Antibody Fv variants against a bacterial multi-ubiquitin domain-containing protein

Target, a bacterial multi-ubiquitin domain-containing protein: MSNEKSNRPELFIDNERYDWDKDTITGSELRELGSLPDDVEIYWKEPGNPDFPVENDTVVNLTQHPGPDRFSTQSVGSQAGA

Starting Fv, numbered sequentially along each chain: VH: QVQLVQSGAEVKKPGASVKVSCKASGYTFTDSAMHWVRQAPGQGLEWMGFIILSSGDTKYAQNFQDRVTMTRDTSISTAYMELSRLRSDDTAVYYCARQGVIPVNNGLDYWGQGTTVTVSS VL: DIVMSQSPSSLSASVGDRVTITCKSSQSLSQRPNRDRLVAWYQQKPGKSPKLLIYWVSNLESGVPDRFSGSGSGTDFTLTISSLQPEDFATYYCQQSVGPSTFGQGTKLEIK

The two are predicted to dock like this:
């Protein structure tokens, strides 16, 4: 049983849950939060829509719709791209 | 209500530096990134770089990498762009522009009025 | 850096005309799905700041008339004005934002 007091958004990166302390997050902040390698691409996932690529300067509002925002990563080029 | 107000026109000599300010209002300053774009007389838009306003992290265009510094002061919601070792071909209008926030958009959705910098001997 | 080449550099058109402006990237914007969606279009009138028209290739920015449309993928992107109005005479720029951003060189649309 969880007794959450915080209104702060939560988010998932590759199904791992993270708490965040602002209403928005950038791609640069996502990399730091998830300790992501430089060689992965980040995607914002919204059901019923194509995945949105998240560059370091992409800004996502985490409070625009119900439920936590979900992000995924994919390796760039070398092994995953083949 | 989003507004970006830039500092006034500057006249500089070659070799000097210029620092342009961009004061933001009408949104939470640290929620976004700020880009800088310049336009020489009669020419197109040239991207210079961005700063992540919460962290101060920057990314610069290659041809400005060794001369540009982008900073911000979050206490007064102001971004800065400083260009050093000015040359006559740095004469341009310099714009700040806000990174749009998805899902609303992902473009440069609000622009400052521009700051004319003239570099002449 | 990825070069965005706009065509034409300038054109003259009449009110009511259908206008197409193209932008071609020097390399594919997509090594993976959806990265070629990081294309935007801007309008700039003399003495004014640029104005965002279209983001994510084809999405209209709020307040932009629906006579503007965008399309494209891979290397080829298009801005179309279906029925030109007097206020549409301006310079138009494409922008890619995959990695370091670049703008096209601009297309000046003049009244004829």

All structures and effects on binding described here come from computation, and none from experiment.

Round 1. Q: What does light N34L/L38V/V98L do to the starting design, the first parent? A: Predicted binding is much weaker. In the parent, light Asn34 hydrogen-bonds to the backbone of target Asp51, light Leu38 rests against target Phe52, Pro53 and Glu55, and light Val98 grazes that glutamate. The variant has no reliable pose. Losing an amide and shortening a packing side chain are plausible costs, but their effects cannot be separated.

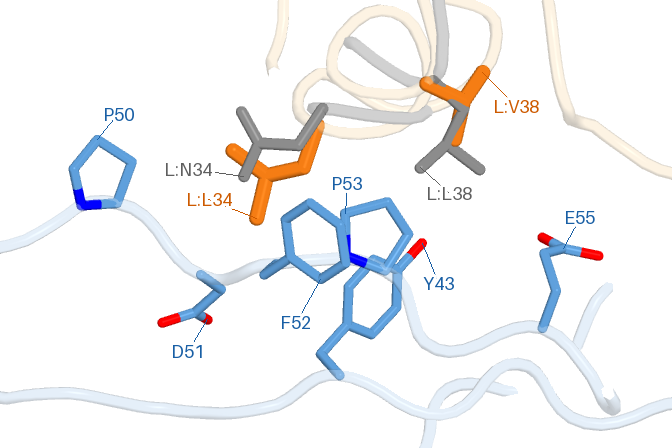
Light N34L/L38V near target Asp51, Phe52, Pro53 and Glu55, with old side chains gray, new ones orange and target residues blue. These views use one predicted model apiece and draw its polar contacts as dashes; the text counts only contacts that most of the models share.

Round 2. Q: How does heavy S32V/A33W/I102L fare? A: It is predicted to bind far more weakly. The parent's heavy Ser32 brushes target Val59, heavy Ala33 sits against target Asp57, and heavy Ile102 meets target Trp44, Phe52 and Val60. Tryptophan may overfill the alanine's space, though three swaps and an uncertain model leave the cause open.

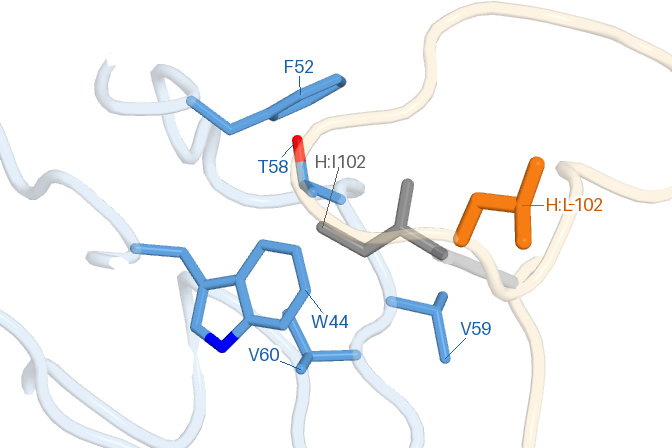
Heavy I102L, overlaid on the parent's pose, near target Trp44, Phe52 and Val60.

Round 3. Q: What follows from heavy N106K with light R32N/R35Y? A: Predicted binding falls sharply. In the parent, heavy Asn106 lies against target Phe52, both light arginines form salt bridges with target Glu41, and light Arg35 also pairs with target Glu55. The variant cannot be placed confidently, but removing two positive charges from this acidic patch probably contributes.

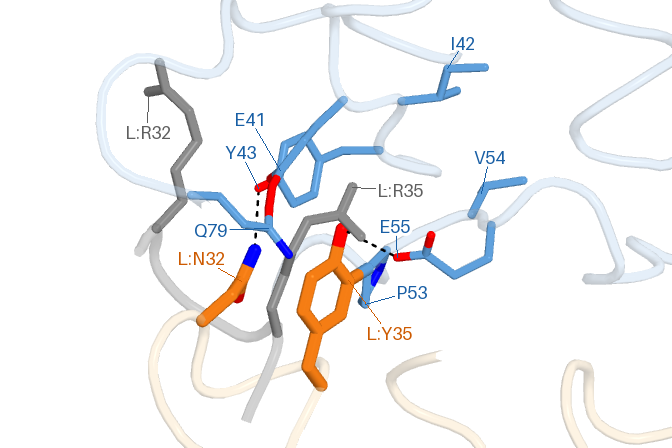
Light R32N/R35Y near target Glu41, Tyr43, Pro53 and Glu55.

Round 4. Q: What about heavy I102L alone? A: Predicted binding is much stronger, and this variant becomes the parent. Like isoleucine, leucine at this CDR-H3 position nestles against target Trp44, Phe52 and Val60 and makes backbone-to-backbone hydrogen bonds with target Val59 and Asn61. Light Arg32 gains contact with target Val76. The largely unchanged contacts explain little, though branching farther from the backbone may suit the hydrophobic patch. The loss in round 2 now points toward the other two swaps.

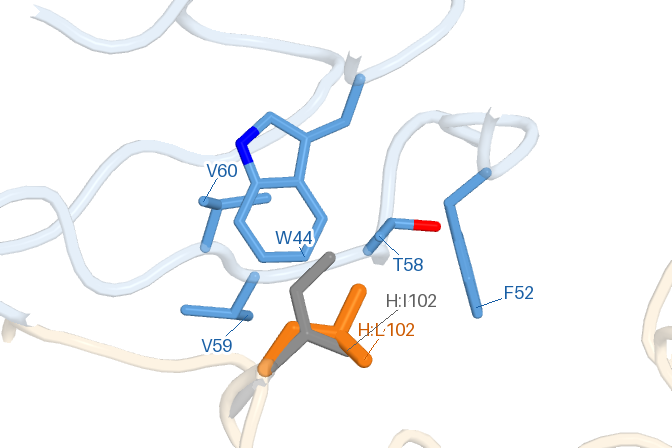
Heavy I102L among target Trp44, Phe52, Val59 and Val60.

Round 5. Q: How does heavy T30V/I52V with light P33G compare? A: Much weaker binding is predicted. The parent's heavy Thr30 and light Pro33 hydrogen-bond through their backbones to target Lys22 and Tyr43, respectively, while heavy Ile52 covers target Ser28 and Asp57. No dependable pose emerges. Valine may reach less far than isoleucine, and glycine may loosen CDR-L1.

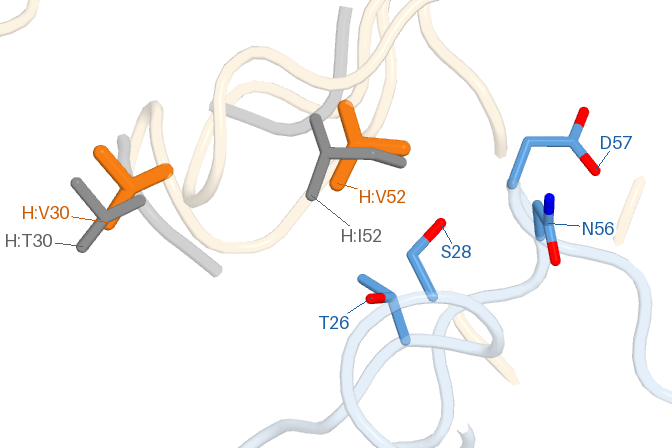
Heavy T30V/I52V with target Thr26, Ser28, Asn56 and Asp57.

Round 6. Q: What is the effect of heavy G100R with light P33S/S97A? A: Predicted binding weakens greatly. Heavy Gly100 and light Ser97 originally just skim target Val59 and Glu55, respectively, and light Pro33 makes its backbone bond to target Tyr43. The new contacts are uncertain. Arginine may crowd CDR-H3, or losing proline may relax a useful loop shape.

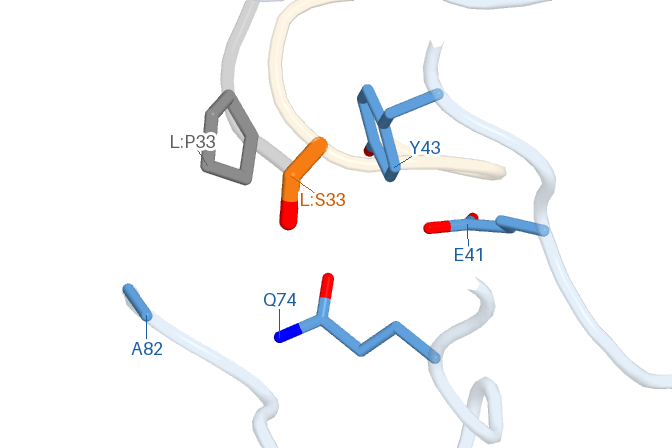
Light P33S, overlaid on the parent's pose, near target Glu41, Tyr43 and Gln74.

Round 7. Q: What happens with heavy A33Y? A: Binding is predicted to be far weaker. The parent's alanine, in CDR-H1, lightly touches target Asp57 and Val59, whereas the tyrosine variant yields no trustworthy complex. There seems to be no room for an aromatic ring, which would also fit the tryptophan in round 2.

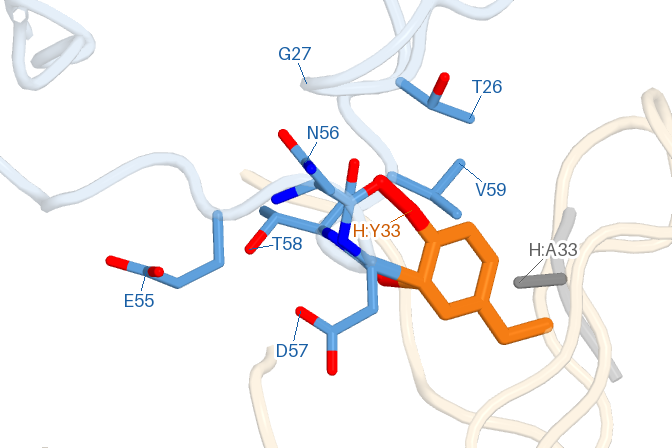
Heavy A33Y near target Asn56, Asp57 and Val59.

Round 8. Q: Where does heavy S32A with light R35Q/V98Y lead? A: It leads to much weaker predicted binding. Heavy Ser32 and light Val98 make only glancing contacts in the parent, but light Arg35 rests on target Pro53 and bridges target Glu41 and Glu55. Neutral glutamine cannot form those salt bridges, a likely cost, although the variant's placement is unreliable and the added tyrosine could also interfere.

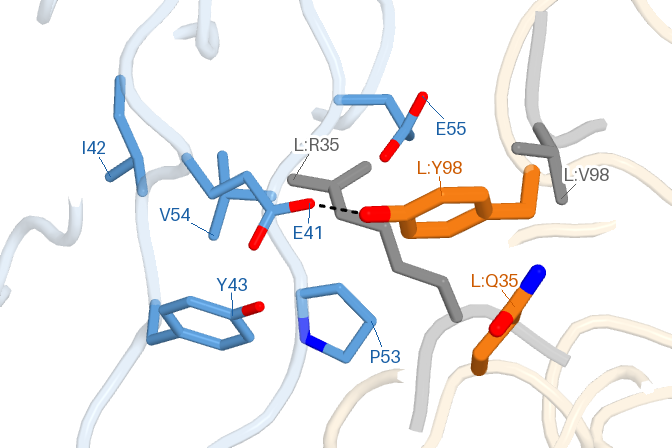
Light R35Q/V98Y near target Glu41, Pro53 and Glu55.

Round 9. Q: How does heavy I52L/L102I with light R35Y perform? A: Predicted binding drops steeply. Light Tyr35 retains contact with target Pro53 and hydrogen-bonds to target Glu55, but both salt bridges disappear. Heavy Leu52 keeps target Asp57 and loses target Ser28. Hydrogen bonds from heavy Thr30, Ser54 and Asp57 to target Lys22, Glu29 and Ser28, respectively, also vanish. Heavy Ile102 keeps the same partners but reverses round 4, so all three swaps may contribute.

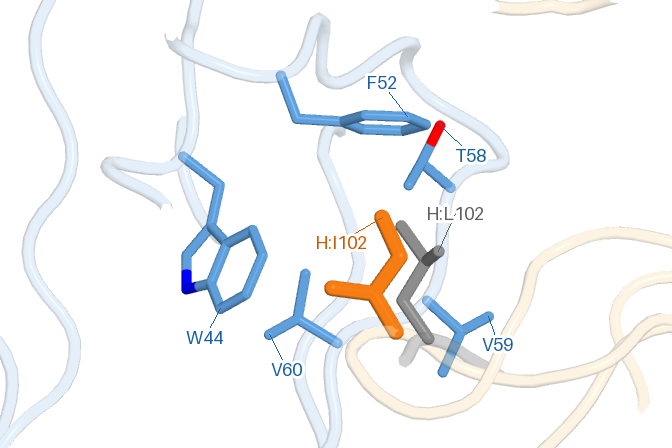
Heavy L102I among target Trp44, Phe52 and Val60.

Round 10. Q: What does heavy I52L do by itself? A: Predicted binding is weaker. Isoleucine fits against target Ser28 and Asp57, whereas leucine merely brushes them and their neighbours. The same three heavy-chain hydrogen bonds are lost as in round 9, suggesting that isoleucine's shape helps seat CDR-H2 and the adjacent loop. The exchange favored at heavy position 102 is thus disfavored here.

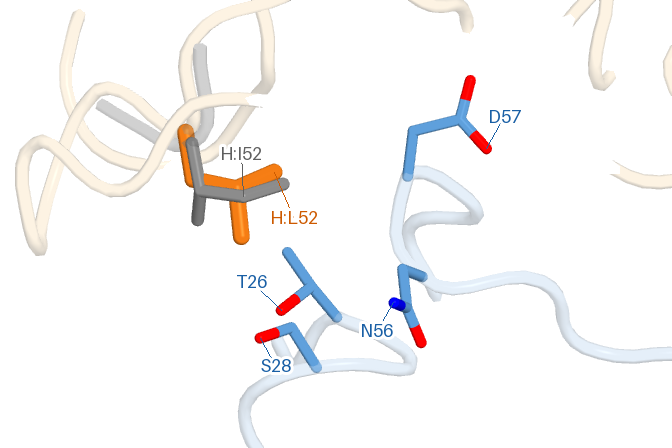
Heavy I52L near target Thr26, Ser28, Asn56 and Asp57.

Round 11. Q: What comes of heavy S55N/L108M with light R32T? A: Predicted binding is stronger, and all three swaps pass into the new parent. Heavy Ser55 has no steady partner, while its replacement hydrogen-bonds to target Ser28 and Glu32. Neither residue at heavy position 108 holds a target contact. Light Thr32 gives up the salt bridge to target Glu41 and only grazes that region. Heavy Ala33 and Ile52 gain packing against target Asp57 and Thr26, respectively. The asparagine's bonds may outweigh the lost charge pair, but no swap is tested alone.

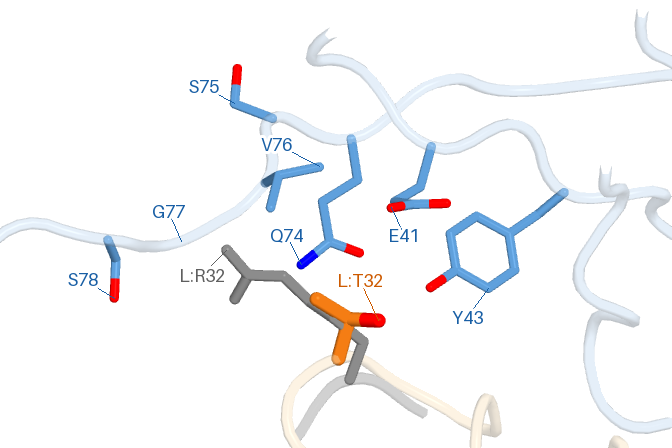
Light R32T near target Glu41, Tyr43, Val76 and Gly77.

Round 12. Q: How does heavy F50Y/I52D with light V57A turn out? A: Its predicted binding is far weaker. The parent's heavy Phe50 and Ile52 together cover target Thr26, Ser28, Asn56 and Asp57, while light Val57 has no lasting contact. The variant's pose is unresolved, but aspartate at heavy position 52 would put negative charge beside target Asp57 and could repel it.

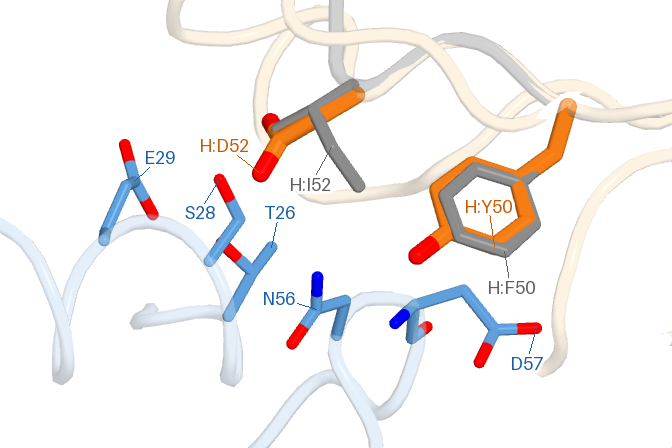
Heavy F50Y/I52D, overlaid on the parent's pose, near target Ser28, Asn56 and Asp57.

Round 13. Q: What does heavy V101W change? A: It makes predicted binding much weaker. Valine at this CDR-H3 position lies against target Val59 and Asn61. Tryptophan keeps only the first, and heavy Ala33 loses its packing with target Asp57. The large ring probably keeps the surfaces from settling together.

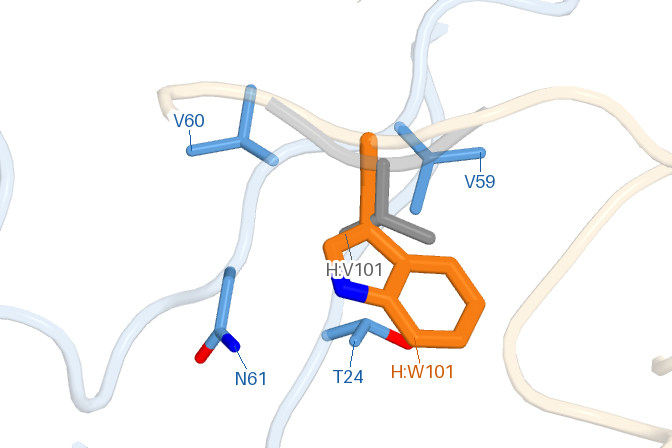
Heavy V101W near target Thr24, Val59 and Asn61.

Round 14. Q: And heavy I52Y? A: The prediction is for far weaker binding. Isoleucine contacts target Thr26, Ser28 and Asp57, while tyrosine gives no convincing bound arrangement. Taken with the leucine result, this suggests a site sensitive to both size and shape.

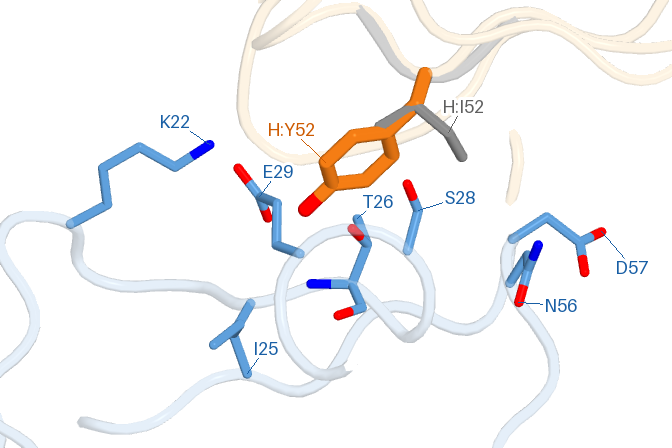
Heavy I52Y, overlaid on the parent's pose, near target Thr26, Ser28 and Asp57.

Round 15. Q: What results from light P100S? A: Predicted binding strengthens, making this the parent. Neither proline nor serine at this CDR-L3 position steadily touches the target. Elsewhere, heavy Pro103 gains packing with target Trp44, and light Thr32 gains a hydrogen bond to target Glu41. Heavy Asn55 loses its bond to target Glu32, and light Asn34 its packing with target Pro53. The benefit is presumably indirect, as these mixed changes do not clearly explain it.

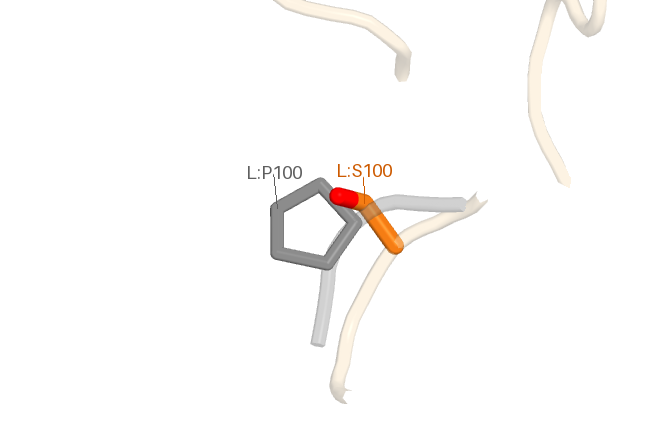
Light P100S, with no target residue near enough to show.

Round 16. Q: How does heavy F50Y fare alone? A: Predicted binding is essentially unchanged, and the parent stays. Phenylalanine touches target Asn56 and Asp57, and tyrosine keeps the latter. The hydroxyl appears tolerated, which shifts suspicion for round 12 toward heavy I52D, although light V57A remains untested alone.

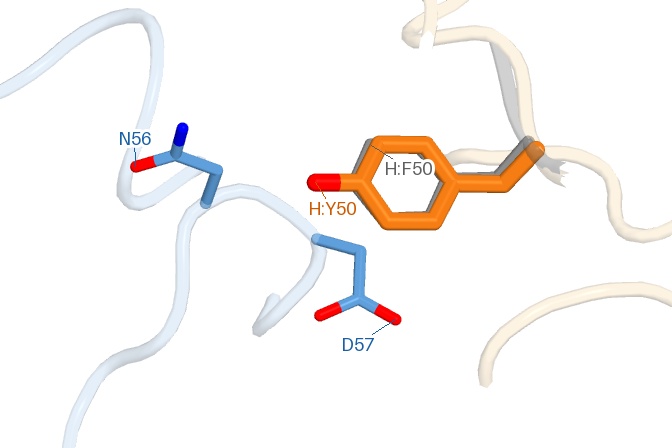
Heavy F50Y beside target Asn56 and Asp57.

The best design comes from round 15. It carries heavy S55N/I102L/L108M and light R32T/P100S, and its predicted binding is much stronger than the starting design's, with a confidently modelled interface.

Final Fv: VH: QVQLVQSGAEVKKPGASVKVSCKASGYTFTDSAMHWVRQAPGQGLEWMGFIILSNGDTKYAQNFQDRVTMTRDTSISTAYMELSRLRSDDTAVYYCARQGVLPVNNGMDYWGQGTTVTVSS VL: DIVMSQSPSSLSASVGDRVTITCKSSQSLSQTPNRDRLVAWYQQKPGKSPKLLIYWVSNLESGVPDRFSGSGSGTDFTLTISSLQPEDFATYYCQQSVGSSTFGQGTKLEIK

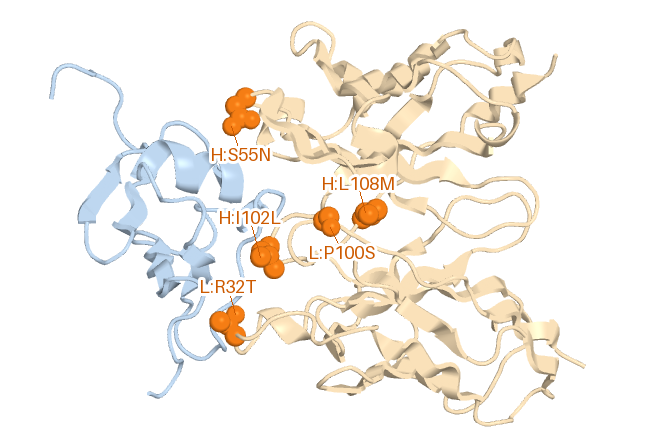
The final complex, with the target pale blue, the binder pale orange and side chains that differ from the start as orange spheres.

Against this target, the predictions favor leucine at heavy position 102, facing target Trp44, Phe52 and Val60 while its backbone pairs with the strand carrying target Val59 and Asn61. Compact heavy Val101 suits the surface of that strand. Around target Asp57, they favor small heavy Ala33, branched heavy Ile52 and either phenylalanine or tyrosine at heavy position 50. Polar heavy Ser54, Asn55 and Asp57 supply hydrogen bonds around target Ser28 and Glu29.

On the light chain, the favored designs keep positive Arg35 between target Glu41 and Glu55, with hydrophobic light Leu38 and Trp56 over target Phe52 and Pro53. Serine is preferred to proline at light position 100. Support for light Arg35 and Leu38, and for the three swaps of round 11, comes only from combined changes. The predictions argue against large aromatics at heavy positions 33, 52 and 101, against leucine at heavy position 52, and probably against placing an acid there or removing the charge at light position 35.